# Side-chain swaps in a minibinder for 6-carboxy-5,6,7,8-tetrahydropterin synthase

The target is bacterial 6-carboxy-5,6,7,8-tetrahydropterin synthase: MAEYKIVVEKDYLVFACGHFITYEGSCETLHGHNYRARVELEGDLDENYYVWDFVSLKRLMRRLVDEMDHRMLLPLQNPALTLREEDGHVHVLYKDRRYVFPKQDVAFLPIPNTTAEMLARYLLGRVRDELRKLGGGRLKALAVEVEESFGQSGWCRERMSD

Starting binder: MYEKIEVPASELNVDLKDLGIKPSEKVIRVERIEDTNTYIIRLADGSAYIYMPLKDKRYMHFFQDKKGNVVGASSREIRR

Computed backbone of the complex, before any changes:
Amino acid sequence: MAEYKIVVEKDYLVFACGHFITYEGSCETLHGHNYRARVELEGDLDENYYVWDFVSLKRLMRRLVDEMDHRMLLPLQNPALTLREEDGHVHVLYKDRRYVFPKQDVAFLPIPNTTAEMLARYLLGRVRDELRKLGGGRLKALAVEVEESFGQSGWCRERMSD
Amino acid sequence: MYEKIEVPASELNVDLKDLGIKPSEKVIRVERIEDTNTYIIRLADGSAYIYMPLKDKRYMHFFQDKKGNVVGASSREIRR
């Protein structure tokens, strides 16, 4: 029995962002990546023999990456950080250190750290939620890969349960 | 964690004046964060600029004071 999958990986699915990771009682030097997203959908074929329409999937992915592009990625669920908004600026506190960003330069993400794996999981959740709104009952699994630099990526796959 | 590697200032491919770094701010070292295009431009007074070239001739840069506090700015288009 054949199994079907489609993949969208495009050079324009890039979000160029600054971030830092908290790790074992320390906090990385702030730095940036040209992240690239790749999405995979596994499922049964429709009456036109598609798993999913490439055009709509590409548009969805473009919208999601554009929301993060040219921004500082800040993890809302990180217990080592205090995030506070004052006078149009976001203040990030780590121990006795403070980072201050204009509000419009920030993307808040509901994840505990901005690792490539957690970015992949975040995007996967967004794709899953949108596809469920569109009636994704044929879909069996989704995956998102986030490449942070050449040859280094995080990946998240989730089965679509009924 | 990434390692920091000292690099020649020419690797920046940008005039420091275009980044808003004043001549009175004496640069003593440029480092690149390994496996990224992020640069740390260290100043004699112990402060630094963190410079992130982005796509489309834009960049983000941040000033880090000598106490380690960081102020971020959005990207600017490089006029060249």
């Amino acid at each position: 029995m054949a199994e079907y999958k489609i993949v969208v990986e495009k050079d324009y699915l890039v979000f160029a962002c600054g971030h830092f990771i908290t790790y074992e009682g320390s906090c990385e030097t702030l730095h940036g990546h040209n992240y690239r997203a790749r999405v995979e959908l596994e499922g049964d074929l429709d009456e036109n023999y598609y798993v999913w329409d490439f055009v709509s999937l590409k548009r969805l992915m473009r919208r999601l990456v554009d929301e993060m592009d040219h921004r500082m990625l800040l993890p809302l669920q990180n217990p080592a950080l205090t995030l506070r908004e004052e006078d149009g600026h976001v203040h990030v506190l780590y121990k006795d250190r403070r980072y201050v960003f204009p509000k419009q330069d920030v993307a808040f993400l509901p994840i505990p750290n901005t690792t490539a794996e957690m970015l992949a999981r975040y995007l996967l959740g967004r794709v899953r939620d949108e596809l469920r709104k569109l009636g994704g009952g044929r879909l069996k699994a989704l995956a998102v890969e986030v490449e942070e630099s050449f040859g280094q990526s995080g990946w998240c796959r989730e089965r679509m349960s009924d | 964690m990434y390692e920091k590697i000292e690099v020649p200032a020419s690797e920046l491919n940008v005039d420091l004046k275009d980044l808003g770094i004043k001549p009175s701010e004496k640069v003593i070292r440029v480092e690149r964060i390994e496996d990224t295009n992020t640069y740390i431009i260290r100043l004699a007074d112990g402060s630094a600029y963190i410079y992130m070239p982005l796509k489309d001739k834009r960049y983000m840069h941040f000033f880090q004071d000598k106490k380690g506090n960081v102020v971020g700015a959005s990207s600017r288009e490089i006029r060249r």

All structures and binding outcomes here are computed predictions, not measurements.

## Round 1

The binder takes tyrosine in place of Ile33, which rests against target Thr29, and lysine in place of Glu77, which has no steady partner. What do these swaps do to affinity?

Prediction: They reduce it, so the starting design remains the baseline.

Tyr33 reaches target His31 as well as Thr29, while Lys77 stays unengaged. The added contact does not explain the decline.

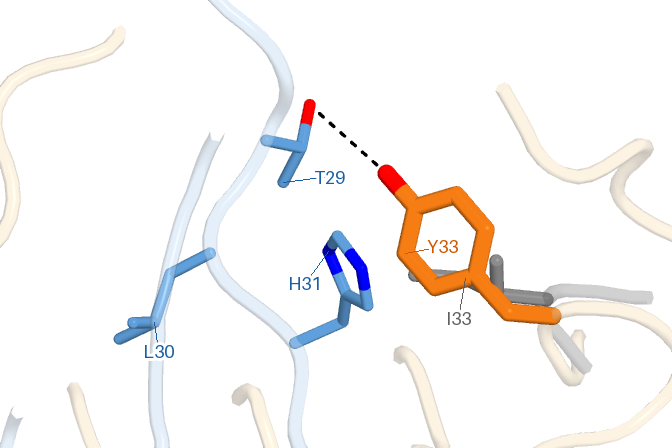
Tyrosine in place of Ile33 near target Thr29, Leu30 and His31, with the old side chain gray, the new one orange and target residues blue. Each close-up shows one of several predicted models, with close polar atoms joined by dashes; only those that persist from model to model count as bonds in the text.

## Round 2

Tyrosine goes in place of binder Met52, which lies against target Gly18, Leu30, His31 and Gly32. Isoleucine goes in place of Val70, which touches target Tyr99 and pairs its backbone with Arg98 and Val100. Is this likely to harm binding?

Prediction: Yes, severely. Neither swap is kept.

The binder can no longer be placed reliably. Both side chains are bulkier, so crowding at either site is plausible.

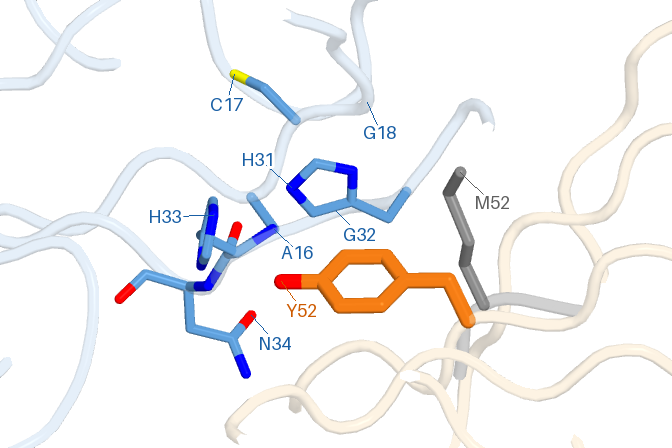
Tyrosine in place of Met52, with target residues including Gly18, His31 and Gly32.

## Round 3

This variant has leucine in place of Lys4, a hydrogen-bond partner of target Thr29, and aspartate in place of Gly68, which grazes target Arg97. In which direction does binding move, if any?

Prediction: Downward. The baseline stands.

Leucine's side chain cannot hydrogen-bond, and it loses touch with the target. Asp68 still only grazes target Arg97, forming no salt bridge that might compensate.

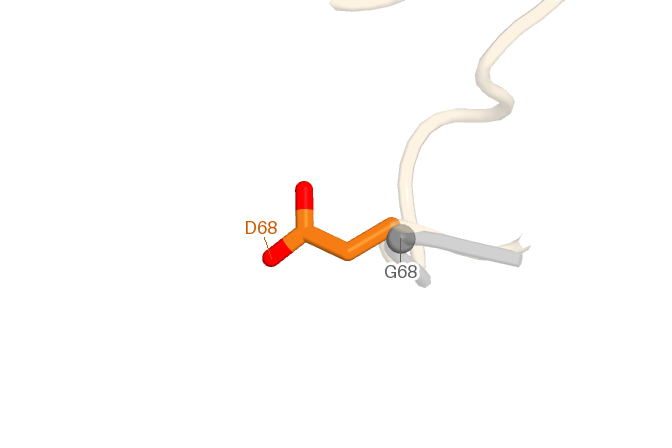
Aspartate in place of Gly68, with no target residue near enough to draw.

## Round 4

Serine goes in place of both binder Lys4, hydrogen-bonded to target Thr29, and Val71, which brushes target Val100. What happens to affinity?

Prediction: It stays about the same, and the baseline is unchanged.

Ser4 has no steady contact, and Ser71 remains marginal. The hydrogen bond from Lys4 thus appears dispensable, so its loss alone is a poor explanation for round 3.

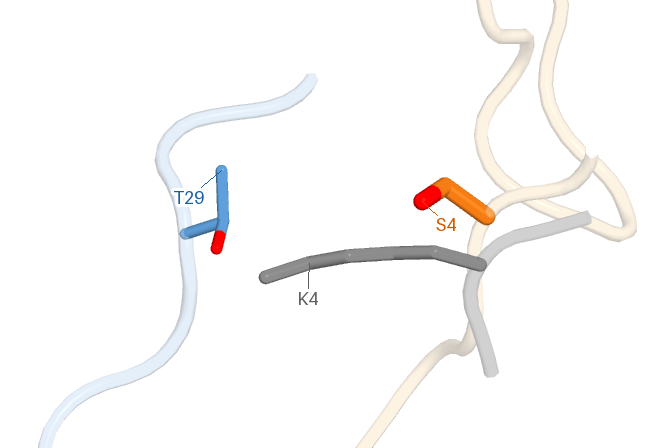
Serine in place of Lys4 beside target Thr29.

## Round 5

Aspartate goes in place of binder Phe62, which sits against target Leu30, Met72 and Phe101. Threonine goes in place of Ser75, which skims target His70. Is binding likely to suffer?

Prediction: Yes. Both swaps are dropped.

No dependable binding arrangement emerges. Putting a charge against a hydrophobic patch is the likelier cause, although the swaps are not tested separately.

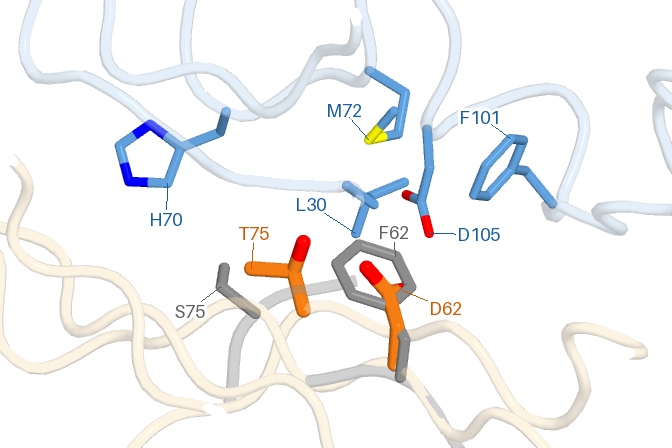
Aspartate in place of Phe62 and threonine in place of Ser75, overlaid on the baseline pose with target Leu30, His70, Met72, Phe101 and Asp105.

## Round 6

The binder receives asparagine in place of Ile33, which contacts target Thr29, and tyrosine in place of Val70, which lies along target Arg98 to Val100. Which way, if any, does binding shift?

Prediction: Sharply downward. The baseline holds.

The modelled complex becomes uncertain. As in round 2, a larger residue at position 70 may disturb the backbone pairing, but each round includes another swap that could be responsible.

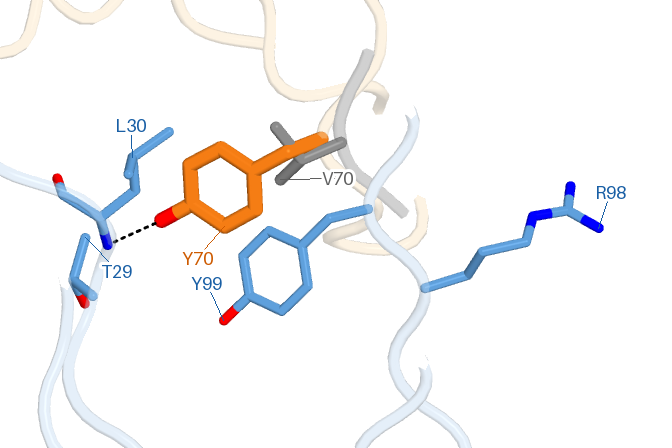
Tyrosine in place of Val70, with target Thr29, Leu30, Arg98 and Tyr99.

## Round 7

Lysine goes in place of binder Thr38, which touches target His31 and hydrogen-bonds to the Gly32 backbone. Alanine goes in place of Ile50, in faint contact with target Thr29 and Leu30. How does affinity respond?

Prediction: It falls steeply, and the pair is discarded.

The binder's position is too uncertain to assign contacts. A long, charged lysine probably cannot reproduce threonine's close hydrogen bond, and alanine may leave a cavity.

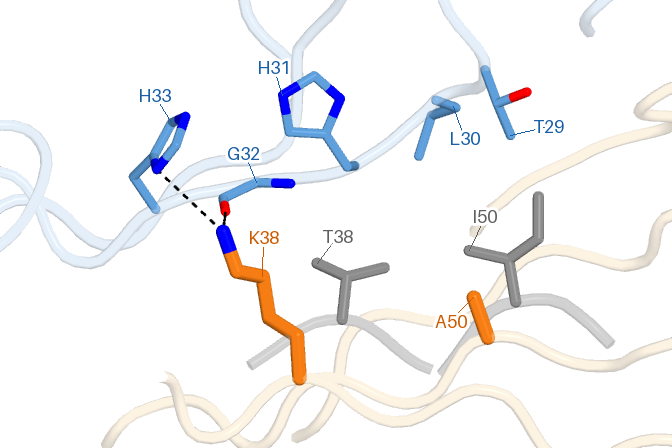
Lysine in place of Thr38 and alanine in place of Ile50, beside target Thr29 through His33.

## Round 8

Leucine goes in place of binder Ile50, which just reaches target Thr29 and Leu30, and aspartate in place of Lys57, a loop residue without steady target contact. Are these swaps likely to be harmful?

Prediction: No, they are likely beneficial. Both enter the baseline.

Leu50 settles against target Leu30, while Asp57 remains unengaged. Binder Asn37 gains a backbone hydrogen bond with target Gly32, and binder Thr36 meets target His33. Leucine's different branching may fit this hydrophobic spot better, though the charge reversal could also contribute.

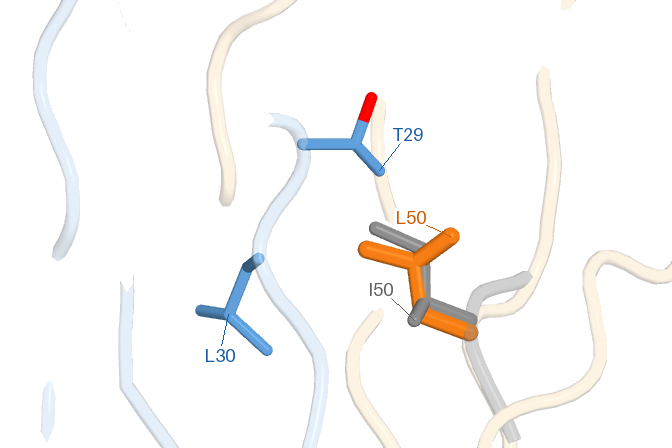
Leucine in place of Ile50 near target Thr29 and Leu30.

## Round 9

The binder takes isoleucine in place of Met52, which contacts target Gly18 and Leu30 through Gly32, and tyrosine in place of Arg58, which leans on target His70. What is the direction of any change in binding?

Prediction: Upward. This variant becomes the baseline.

Ile52 keeps only target His31 and Gly32, and Tyr58 lies against target His70. Isoleucine's branched shape may steady the binder strand, while an aromatic ring may suit the histidine. Neither swap can be credited alone.

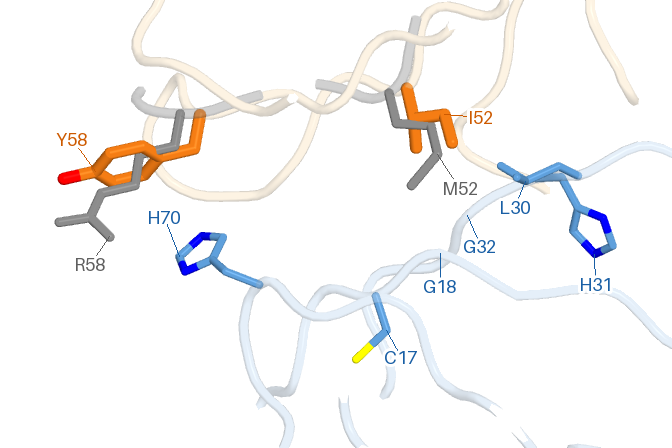
Isoleucine in place of Met52 and tyrosine in place of Arg58, with target residues including His31, Gly32 and His70.

## Round 10

Glutamate goes in place of binder Lys4, which hydrogen-bonds to target Thr29, and arginine returns in place of Tyr58, which rests on target His70. What does this do to affinity?

Prediction: It lowers it. The baseline keeps Lys4 and Tyr58.

Glu4 hardly reaches target Thr29, while Arg58 still meets target His70. Binder Asn37 gains contacts, but Lys55 loses a backbone hydrogen bond to target Asn34, and Phe62 parts from target Met72. This fits a preference for tyrosine at position 58 without isolating it.

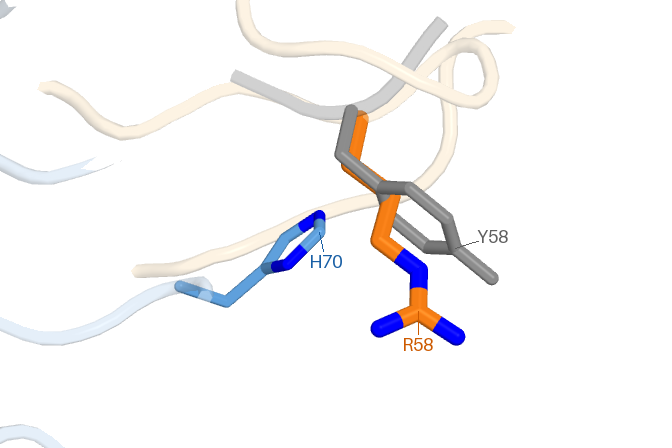
Arginine in place of Tyr58 beside target His70.

## Round 11

This variant carries threonine in place of Asp35, which touches target Gln152, and glutamine in place of Asn69, which hydrogen-bonds to the backbone of target Arg98. Is harm to binding likely?

Prediction: Yes, and the loss is large. Neither swap carries forward.

Gln69 keeps the hydrogen bond and adds packing against target Arg98, but Thr35 disengages. Binder Asn37 loses its bond to target Gly32, and Phe62 leaves target Met72. The loop holding positions 35 and 37 may have shifted.

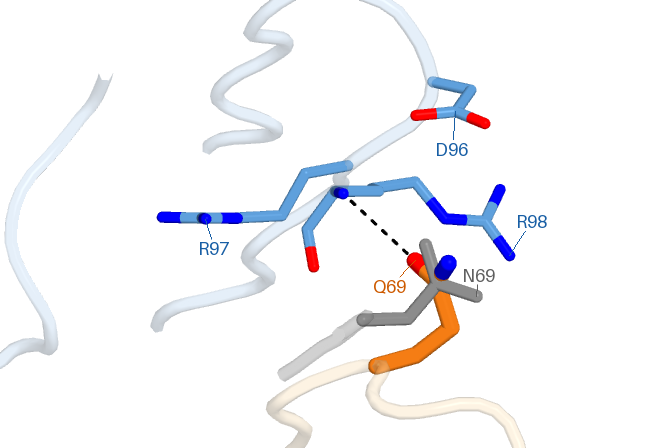
Glutamine in place of Asn69 near target Asp96, Arg97 and Arg98.

## Round 12

Valine goes in place of binder Thr38, which contacts target His31 and hydrogen-bonds to Gly32. Aspartate goes in place of Gly68, which lightly touches target Arg97 and Tyr99. Does binding move up, down or neither?

Prediction: Far down. The baseline stays.

No trustworthy complex results. Valine resembles threonine in shape but lacks its hydroxyl, which points to the lost hydrogen bond. Asp68 may contribute, though the binder could still be placed with it in round 3.

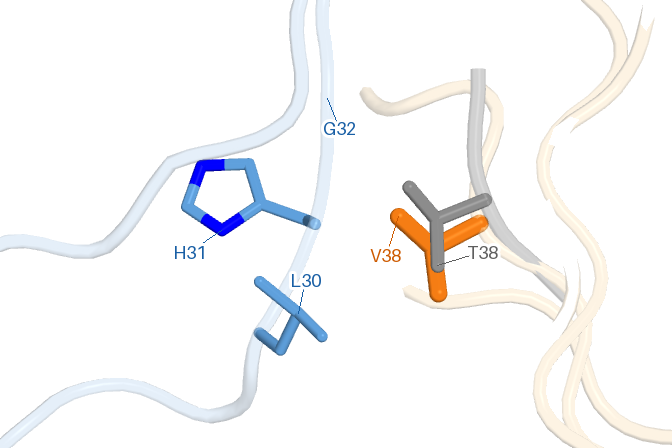
Valine in place of Thr38 beside target Leu30, His31 and Gly32.

## Round 13

The binder gets serine in place of Met1, which lies against target Tyr23, and glutamine in place of Gly68, which skims target Arg97 and Tyr99. What is the effect on affinity?

Prediction: Little or none, and the swaps are not adopted.

Gln68 rests against target Arg97 and hydrogen-bonds to it, while Ser1 merely brushes target Glu28. Binder Thr36 and Asn37 lose contacts along target His31 to His33, so gains and losses may cancel.

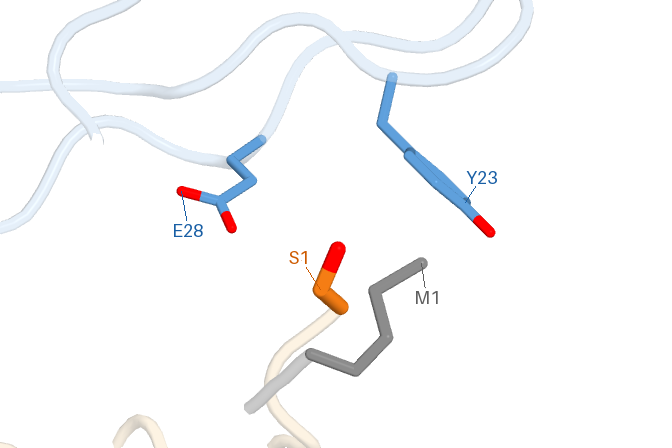
Serine in place of Met1 near target Tyr23 and Glu28.

## Round 14

Glutamate goes in place of binder Lys4, hydrogen-bonded to target Thr29, and serine in place of Gly72, which has no lasting target contact. Is this likely to weaken binding?

Prediction: No, it is likely neutral. The baseline is retained.

Glu4 keeps a hydrogen bond to target Thr29, Ser72 pairs its backbone with target Val100, and Met60 reaches target Cys17. Binder Thr36 and Asn37 again lose contacts, perhaps offsetting those gains.

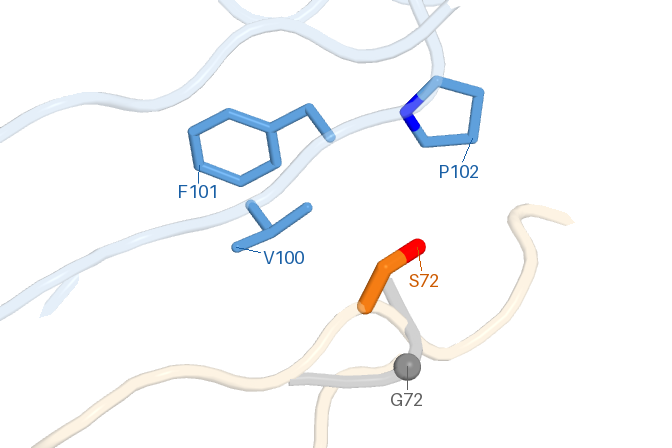
Serine in place of Gly72 near target Val100, Phe101 and Pro102.

## Round 15

Leucine goes in place of binder Thr38, the partner of target His31 and Gly32, and lysine in place of Ser75, which now grazes target Asp105. Which direction does binding take, if any?

Prediction: Steeply downward. Both swaps are set aside.

The binder finds no reliable placement. Like lysine and valine, leucine lacks threonine's hydroxyl. The repeated pattern implicates position 38, although a second swap is present each time.

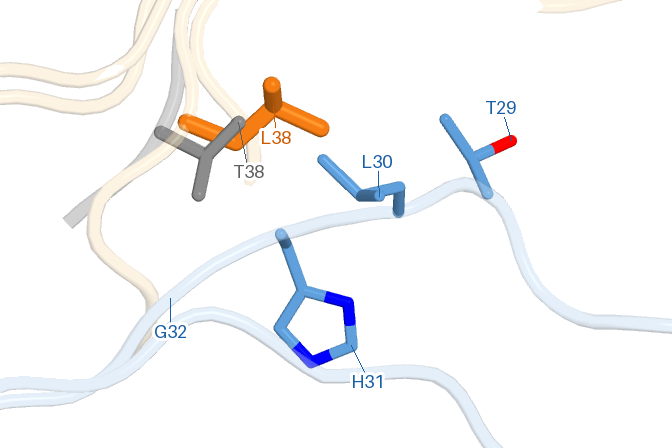
Leucine in place of Thr38 alongside target Thr29 through Gly32.

## Round 16

Arginine goes in place of binder Tyr2, which touches target Glu28 and His31 and hydrogen-bonds to His33 and Glu148. Alanine goes in place of Thr36, which contacts target His31 and His33. What do these swaps do to affinity?

Prediction: They raise it. Both join the baseline.

Arg2 forms salt bridges with target Glu28 and Glu148, and lies against target His31 with a hydrogen bond. Ala36 retains the His31 contact, and Met60 gains target Cys17. A positive charge between acidic residues is a plausible reason, though alanine's share is unknown.

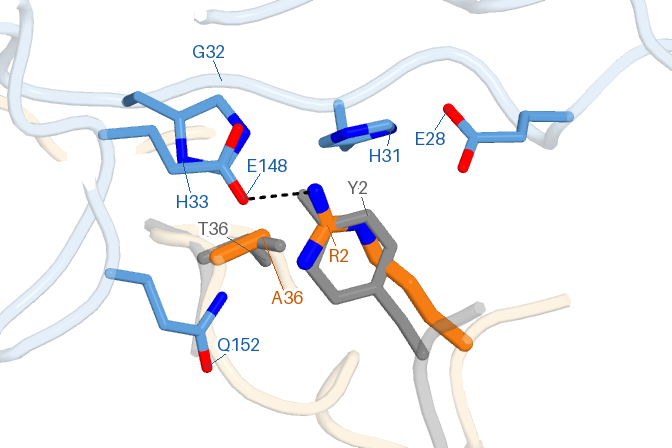
Arginine in place of Tyr2 and alanine in place of Thr36, with target residues including Glu28, His31, His33 and Glu148.

## What the predictions favor

The best design combines the swaps from rounds 8, 9 and 16 and is predicted to bind far better than the starting binder, with a confidently modelled interface.

Final binder: MREKIEVPASELNVDLKDLGIKPSEKVIRVERIEDANTYIIRLADGSAYLYIPLKDDYYMHFFQDKKGNVVGASSREIRR

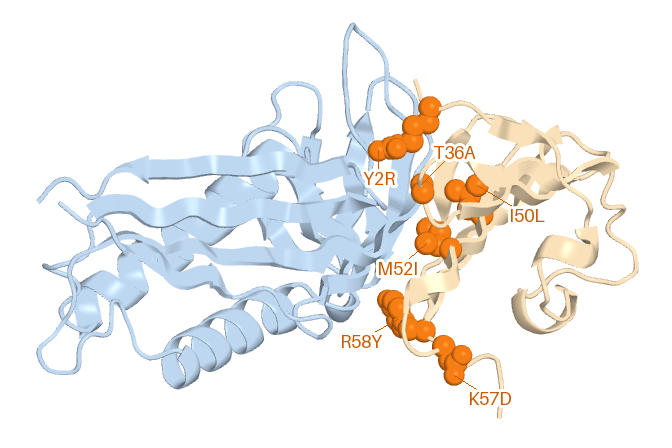
The whole final complex, with the target pale blue, the binder pale orange and side chains that differ from the start as orange spheres.

The predictions favor a close fit along target Glu28 to Gly32. On the binder, that means arginine at position 2 for target Glu28 and Glu148, threonine's hydroxyl at 38 for the Gly32 backbone, and aliphatic side chains at 33, 50 and 52. The loop of Asp35, Ala36 and Asn37 also stays against the target.

Elsewhere, they favor aromatic binder residues: Tyr58 against target His70, and Phe62 on the hydrophobic patch of target Leu30, Met72 and Phe101. Binder Asn69 and a compact Val70 hydrogen-bond along the target strand from Arg98 to Val100.

Because swaps come in pairs, these individual preferences are inferences. The predictions argue against replacing binder Thr38, putting a charge at 62, or adding bulk at 52 or 70. They also show no net benefit from new contacts at 68, 69 or 72 when the Asn37 loop loses its hold on the target.